Nanobody design against an acyl carrier protein

Target, acyl carrier protein from Actinomycetota: MTTVAEPAQLHDLIADVLDLDPGTVTDADTPATLPAWTSLRHLQLVVTLEEVYAVSFAYEEVRDVPSIGFLRDLLRGKGAAV

Starting nanobody, numbered sequentially along the chain: QVQLVESGGGLVQAGGSLRLSCAASGLTVSDYTNGWFRQAPGKEREFVAAIMLGGPLFYADSVKGRFTISRDNSKNTQYLQMNSLKPEDTAVYYCAALRASPSYPGRLDTYWGQGTQVTVSS

Structure prediction before any mutation:
């Protein structure tokens, strides 16, 4: 049985959207530390997170994302198991 | 076969307005997040505006208050109304449609138009 911790699942999802290797993304990463995190990929990421976790974001919640850890906390606040 | 076709671009003086249209075929626009992006020469394609699937409207800070995105489901078309145009808005504008892939949940289908040129003269 393959068990993936919820934090690693989010990281793998984000890495896939950003076209980055698995395991290269951490909660400390930001749009400034990941050059692949362009404004295009940012919208793709927001759409992916909404659909995978069945949540909805207001623009102000995701306009300026300070870190992946922030996204995790935001998702948890909306009831996602991350 | 999915096709997105932009129209409405052109040359306009600073302070002027343009309305871009993006007519879709092969998909239903109300099933997607609809968006606009732009690319100036030598720069990366950047986000402009989106209608999220649930209804929220997203705008880049550089266009907020000047641009309005909308959708007409009966015409299967999305629009970008651009007011108070500046030379910095000069770019090729692309419409996009995004949603989770039916075949692979967690992956996005992303479709692009071919782009329409907007040139804002000073």

All structures and changes in binding were computed, not measured.

Round 1. Leu53Lys/Gly106Ala replaced a CDR2 leucine that grazed target Glu51 and a CDR3 glycine lying loosely against target Leu13, Thr48 and Val52. Computed binding was essentially unchanged, and the starting design remained the parent. Lys53 formed no salt bridge with target Glu51 despite the opposite charge, and Ala106 only brushed target Leu13, Asp16, Val17 and Thr48. Both positions appeared peripheral.

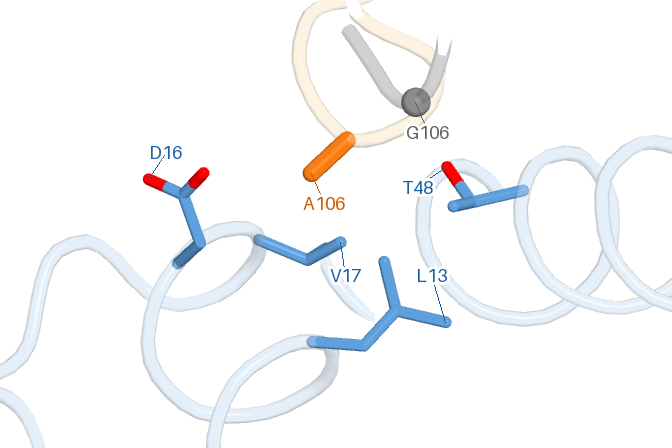
Gly106Ala beside target Leu13, Asp16, Val17 and Thr48, with the old residue gray, the new one orange and the target blue. Only one of the repeated predictions is pictured each time, with dashes for its possible hydrogen bonds; the text counts only contacts that most of the models share.

Round 2. Arg99Tyr/Thr110Arg changed CDR3 residues in light contact with target Glu51 and Gln44, respectively. The modelled interface deteriorated sharply, and the pair was dropped. The variant could not be placed reliably on the target, so there were no contacts to show which replacement did the harm.

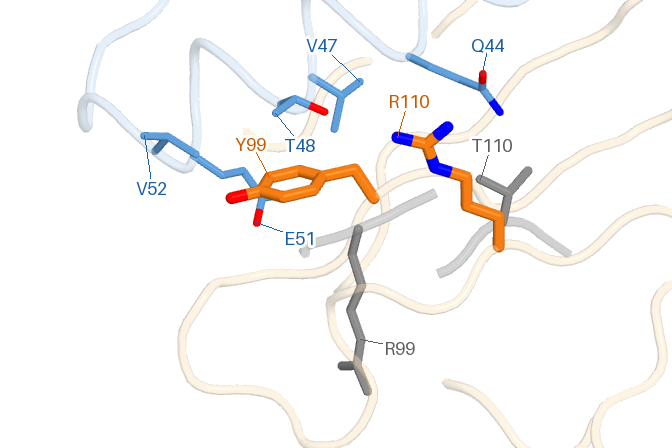
Arg99Tyr/Thr110Arg with target Gln44, Val47, Thr48, Glu51 and Val52.

Round 3. Phe58Ile removed a CDR2 ring that rested on target Ala58, Tyr59 and Val62. By the model, the variant was far less likely to bind, and no dependable complex emerged. Isoleucine is also hydrophobic, so this patch probably required the reach and flat face of an aromatic ring.

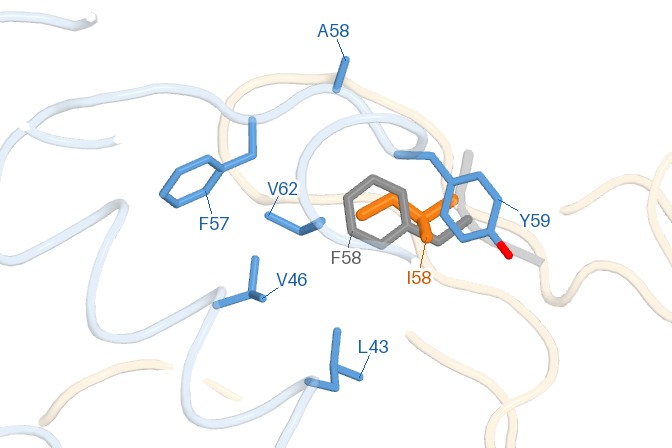
Phe58Ile with target Leu43, Val46, Phe57, Ala58, Tyr59 and Val62.

Round 4. Tyr59Leu/Thr110Asp altered binder Tyr59, whose backbone hydrogen-bonded to the target's own Tyr59, and binder Thr110, at the edge of target Gln44. Computed binding held about level, and the parent was retained. Leu59 kept the backbone bond, which does not directly involve its side chain. Asp110 gained a hydrogen bond to target Gln44 while binder Leu98 lost its packing there, possibly an even trade.

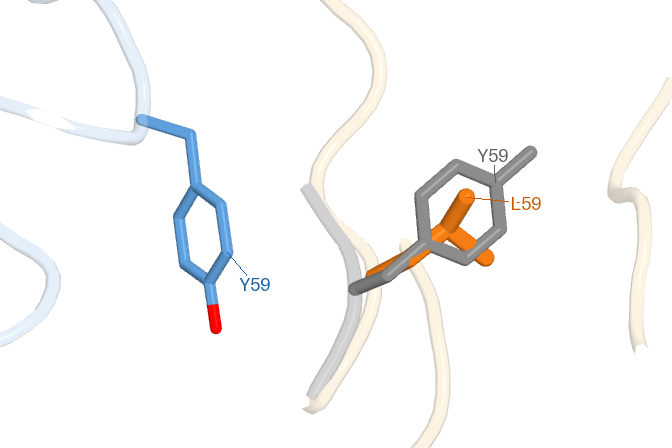
Binder Tyr59Leu beside target Tyr59.

Round 5. Thr33Gly/Arg107Asp removed a CDR1 side chain seated against target Val47 and reversed a CDR3 charge near target Asp16. Computed binding went down steeply, leaving no trustworthy arrangement of the two proteins. Lost packing and repulsion between aspartates were both plausible causes, but they were not tested separately.

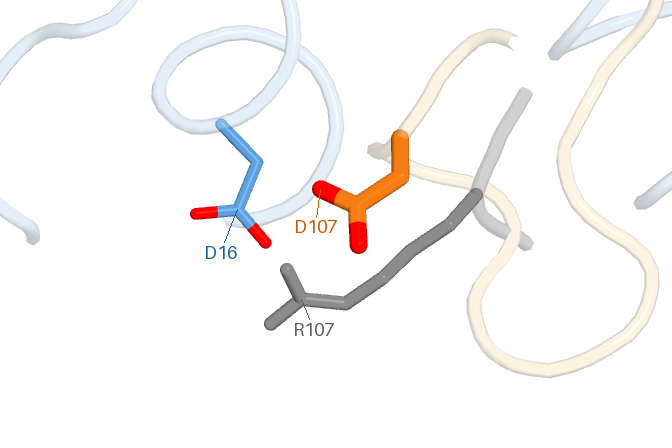
Arg107Asp beside target Asp16.

Round 6. Ala50Thr enlarged a small CDR2 residue that sat against target Leu43. This alone made the nanobody much less likely to bind, by the model. Its placement became uncertain, perhaps because the space beside that leucine could hold a methyl group but not a branched, partly polar side chain.

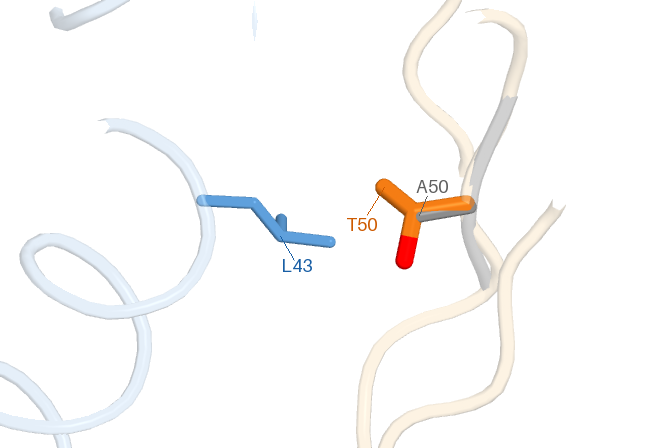
Ala50Thr beside target Leu43.

Round 7. Phe58Ile/Tyr59Gly replaced the ring covering target Ala58, Tyr59 and Val62, along with the neighbor whose backbone bonded to target Tyr59. The modelled interface deteriorated severely, and no reliable contacts could be read. Phe58Ile had been enough to do this in round 3, so the effect of the glycine remained unknown.

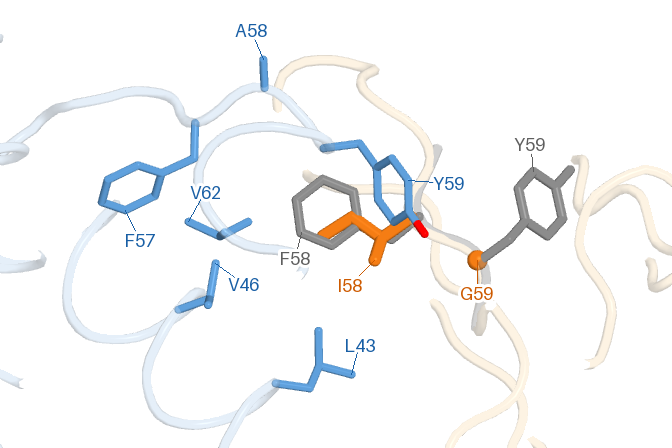
Phe58Ile/Tyr59Gly with target Leu43, Val46, Phe57, Ala58, Tyr59 and Val62.

Round 8. Leu57Tyr/Tyr59Phe changed the CDR2 residues that met target Tyr59 through a glancing contact and a backbone hydrogen bond, respectively. A large fall in computed binding followed, with no well-defined complex. Binder position 59 had accepted leucine in round 4, which cast suspicion on the bulkier Tyr57, although that replacement was not isolated.

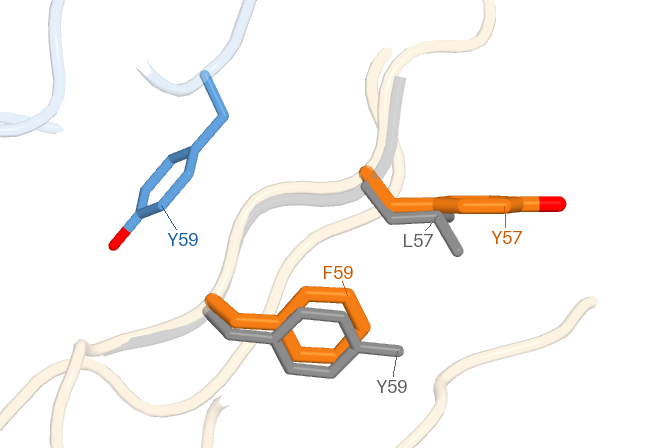
Binder Leu57Tyr/Tyr59Phe beside target Tyr59.

Round 9. Leu57Glu put a negative charge where leucine had only skimmed target Tyr59. The model found the variant far less likely to bind and could not settle its position. So faint an original contact did not explain the loss. Leucine may instead have supported the shape of CDR2, which would also fit round 8.

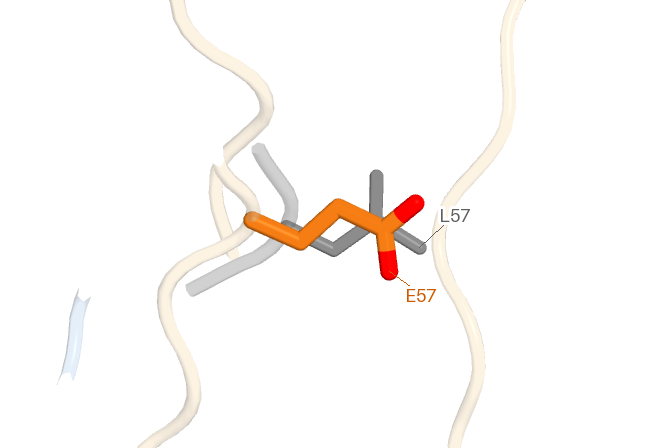
Leu57Glu, with no target residue near enough to be drawn.

Round 10. Tyr59Ser/Leu98Asn introduced small polar side chains at the residue backbone-bonded to target Tyr59 and at a CDR3 leucine leaning on target Gln44. Computed binding dropped heavily, and the bound geometry was unresolved. Either replacement could have removed nonpolar bulk that supported the binding surface.

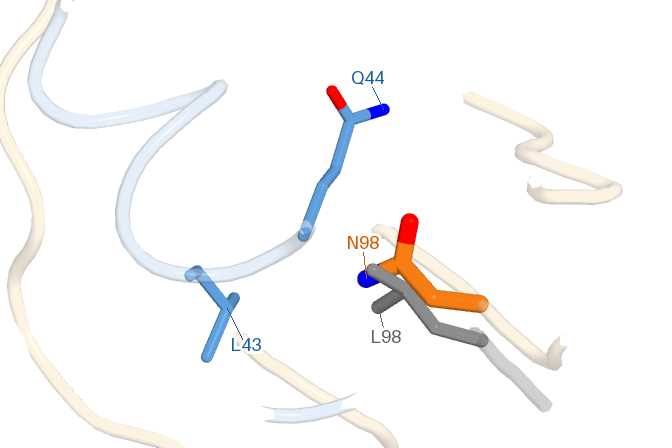
Leu98Asn with target Leu43 and Gln44.

Round 11. Leu98His changed only the leucine that lay against target Gln44. The modelled interface deteriorated greatly, yielding no credible complex. Taken with round 10, this suggested that binder position 98 needed an aliphatic side chain. Although glutamine has a polar tip, its methylene groups offer a surface suited to leucine.

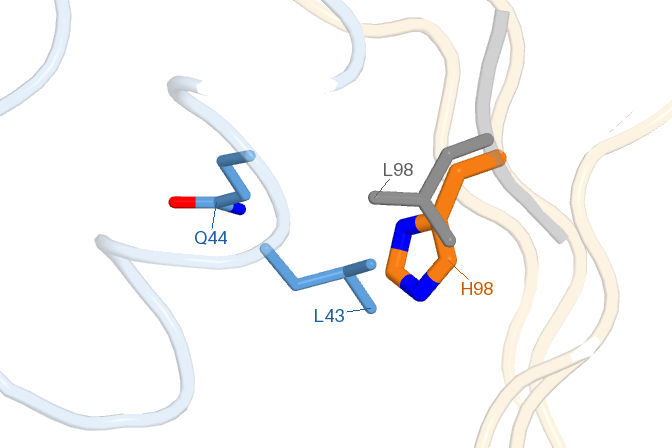
Leu98His with target Leu43 and Gln44.

Round 12. Thr33Phe/Phe58Ile added a ring at the residue touching target Val47 and removed the one on target Ala58, Tyr59 and Val62. Computed binding was far below that of the parent, still the starting design. No secure placement was found. Phe33 evidently did not rescue Phe58Ile, but its own effect could not be judged.

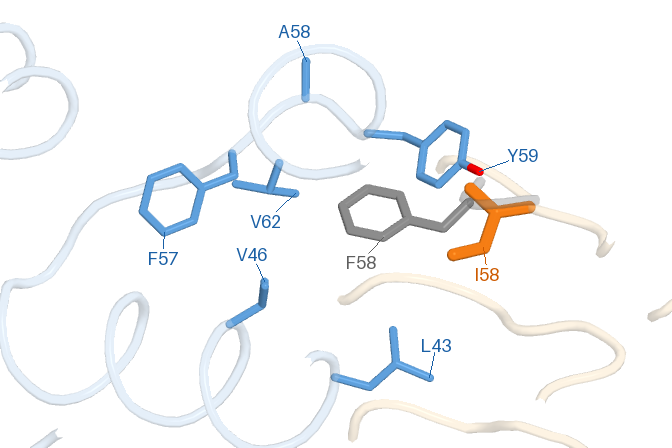
Phe58Ile among target Leu43, Val46, Phe57, Ala58, Tyr59 and Val62.

Round 13. Gly54Arg added a long side chain at a CDR2 position with no consistent target contact. Computed binding went up, and the variant became the parent. Arg54 lay along target Ala54, Val55 and Ser56 and hydrogen-bonded to the Val55 backbone. It probably helped by extending the interface onto this loop, where its aliphatic stem could pack and its guanidinium group could reach a carbonyl without needing an acidic partner.

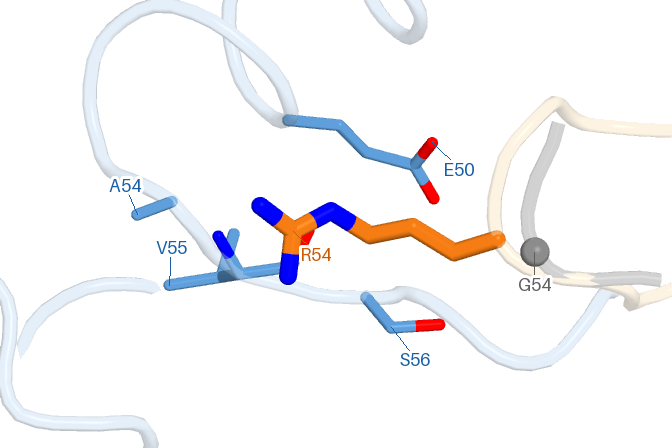
Gly54Arg with target Glu50, Ala54, Val55 and Ser56.

Round 14. Arg99Asn shortened and neutralized a CDR3 residue in marginal contact with target Glu51. The variant was less likely to bind, by the model, and was set aside. Asn99 made no lasting contact, binder Ala100 lost its backbone hydrogen bond to target Glu51, and binder Leu108 came away from target Thr48. Arginine may have held CDR3 in position for its neighbors while offering a favorable charge near the glutamate.

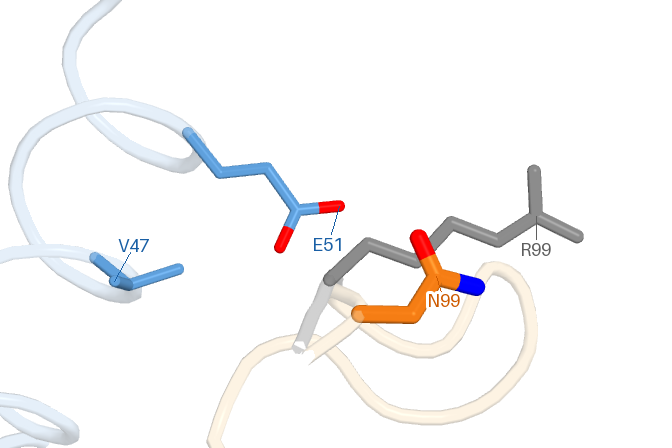
Arg99Asn with target Val47 and Glu51.

Round 15. Pro56Asn/Phe58Tyr replaced a CDR2 proline that brushed target Ser56 and Phe57, and added a hydroxyl to the ring lying on target Val46, Ala58, Tyr59 and Val62. The modelled interface improved, and both replacements joined Arg54 in the parent. Asn56 and Tyr58 each hydrogen-bonded to the backbone of target Phe57, and the ring kept its packing while also reaching target Leu43 and Phe57. Elsewhere, binder Thr110 gained a hydrogen bond to target Gln44, while binder Phe47 and Leu108 lost packing against target Ser39 and Thr48, respectively. Pairing with exposed loop backbone was the likely benefit, though neither replacement was tried alone.

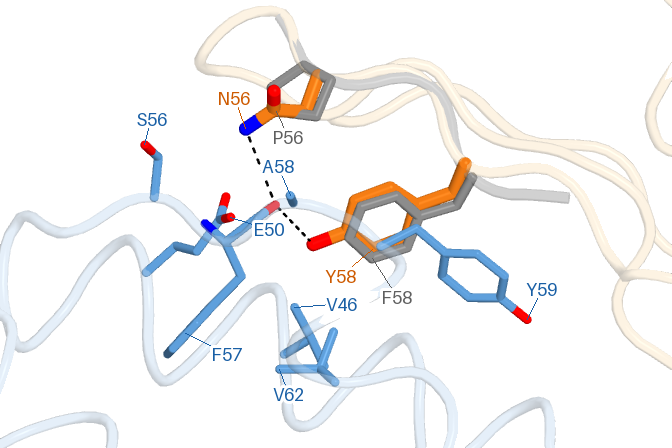
Pro56Asn/Phe58Tyr with target Val46, Glu50, Ser56, Phe57, Ala58, Tyr59 and Val62.

Round 16. Arg54Leu/Tyr58Thr exchanged the arginine running along target Ala54 to Ser56 and the tyrosine that bonded to target Phe57 and covered the surrounding hydrophobic patch. Computed binding went down by a wide margin, so the parent stood. Leu54 packed only against target Ser56, Thr58 only against target Tyr59, and neither bonded to the target backbone. The shorter side chains apparently could not span these surfaces, consistent with the earlier cost of removing the ring at position 58.

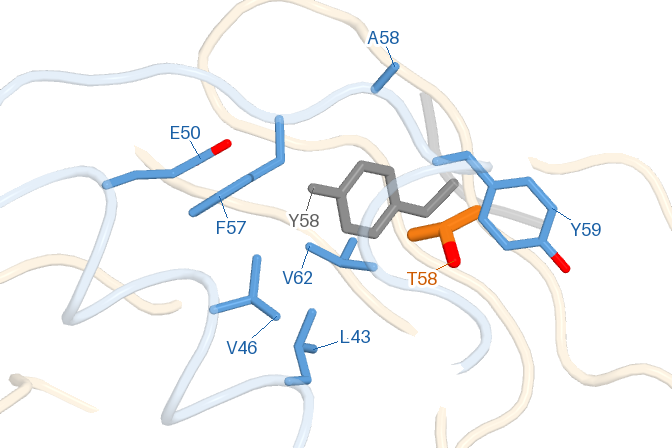
Tyr58Thr with target Leu43, Val46, Glu50, Phe57, Ala58, Tyr59 and Val62.

Round 17. Met52Lys/Leu108Ile changed a CDR2 methionine resting on target Leu43 and Val47 and a CDR3 leucine contacting target Val17, Gln44 and Val47. The modelled interface deteriorated markedly, and neither replacement was kept. Lys52 gave up the hydrophobic contacts for a salt bridge with target Glu50, Ile108 traded target Val17 for Thr48, and binder Arg54 lost its packing on target Val55 and Ser56. The salt bridge probably could not repay the lost packing, although a cost from isoleucine was not excluded.

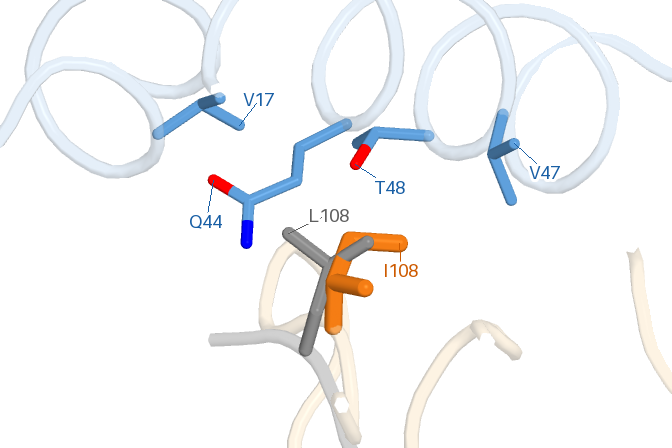
Leu108Ile with target Val17, Gln44, Val47 and Thr48.

Round 18. Asn56Val/Arg99Glu removed the amide bonded to the backbone of target Phe57 and reversed a charge at the fringe of target Val47 and Glu51. By the model, binding became less likely, and the parent was unchanged. Val56, whose side chain cannot hydrogen-bond, merely grazed target Ser56 and Phe57, and Glu99 kept only a faint contact with target Val47. Binder Arg54 lost its packing along the target loop, although binder Arg45 gained a backbone hydrogen bond to target Ser39. The missing amide and repulsion from target Glu51 could each have contributed.

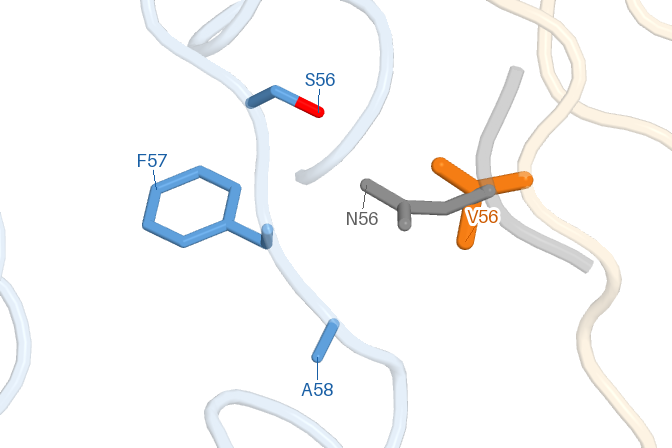
Asn56Val with target Ser56, Phe57 and Ala58.

Round 19. Ala100Val/Leu108Val enlarged a CDR3 alanine that touched and backbone-bonded to target Glu51, and trimmed the leucine on target Val17, Gln44 and Val47. Computed binding rose, and both replacements were carried forward. Val100 kept the alanine's contacts and spread onto target Val47 and Thr48, while Val108 retained only target Gln44. Binder Tyr104 gained packing and a hydrogen bond with target Asp16, and binder Tyr58 lost its contact with target Leu43. Redistributing nonpolar bulk may have seated CDR3 better against the helices, but the gain could be assigned only to the pair.

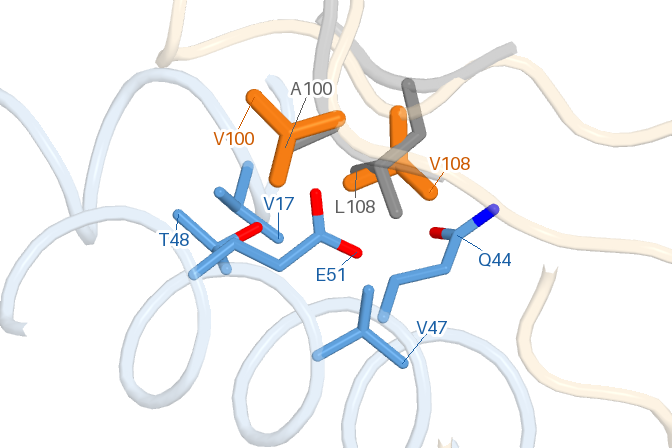
Ala100Val/Leu108Val with target Val17, Gln44, Val47, Thr48 and Glu51.

The best design overall carried Gly54Arg/Pro56Asn/Phe58Tyr/Ala100Val/Leu108Val and was, by the model, far more likely to bind than the start, with a confidently predicted interface.

Final sequence: QVQLVESGGGLVQAGGSLRLSCAASGLTVSDYTNGWFRQAPGKEREFVAAIMLRGNLYYADSVKGRFTISRDNSKNTQYLQMNSLKPEDTAVYYCAALRVSPSYPGRVDTYWGQGTQVTVSS

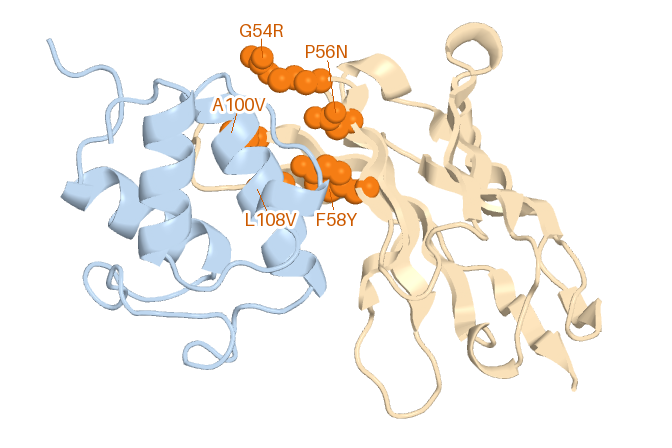
The final complex, with the target pale blue, the binder pale orange and side chains that differ from the start as orange spheres.

The predictions favored a binder that covered target Leu40, Leu43 and Val47 with a close-fitting, largely nonpolar surface. Framework residues Phe37, Phe47 and Trp112, which were never varied, supplied part of it. The binder's loops added Thr33, a small Ala50, an uncharged Met52 and an aliphatic Leu98, with the paired valines at 100 and 108 lying along the same target helix.

Along target Ala54 to Val62, the model preferred packing combined with hydrogen bonds to the target backbone. That meant an aromatic ring at binder position 58, best as tyrosine together with Asn56, and a long arginine at 54. It also favored keeping binder Leu57 and Arg99, despite their slight direct contacts. The changes it disfavored were removing the ring at 58, enlarging Ala50 to threonine, putting polar side chains at 98 or a negative charge at 57, and probably trading the hydrophobic contacts at 52 for a salt bridge.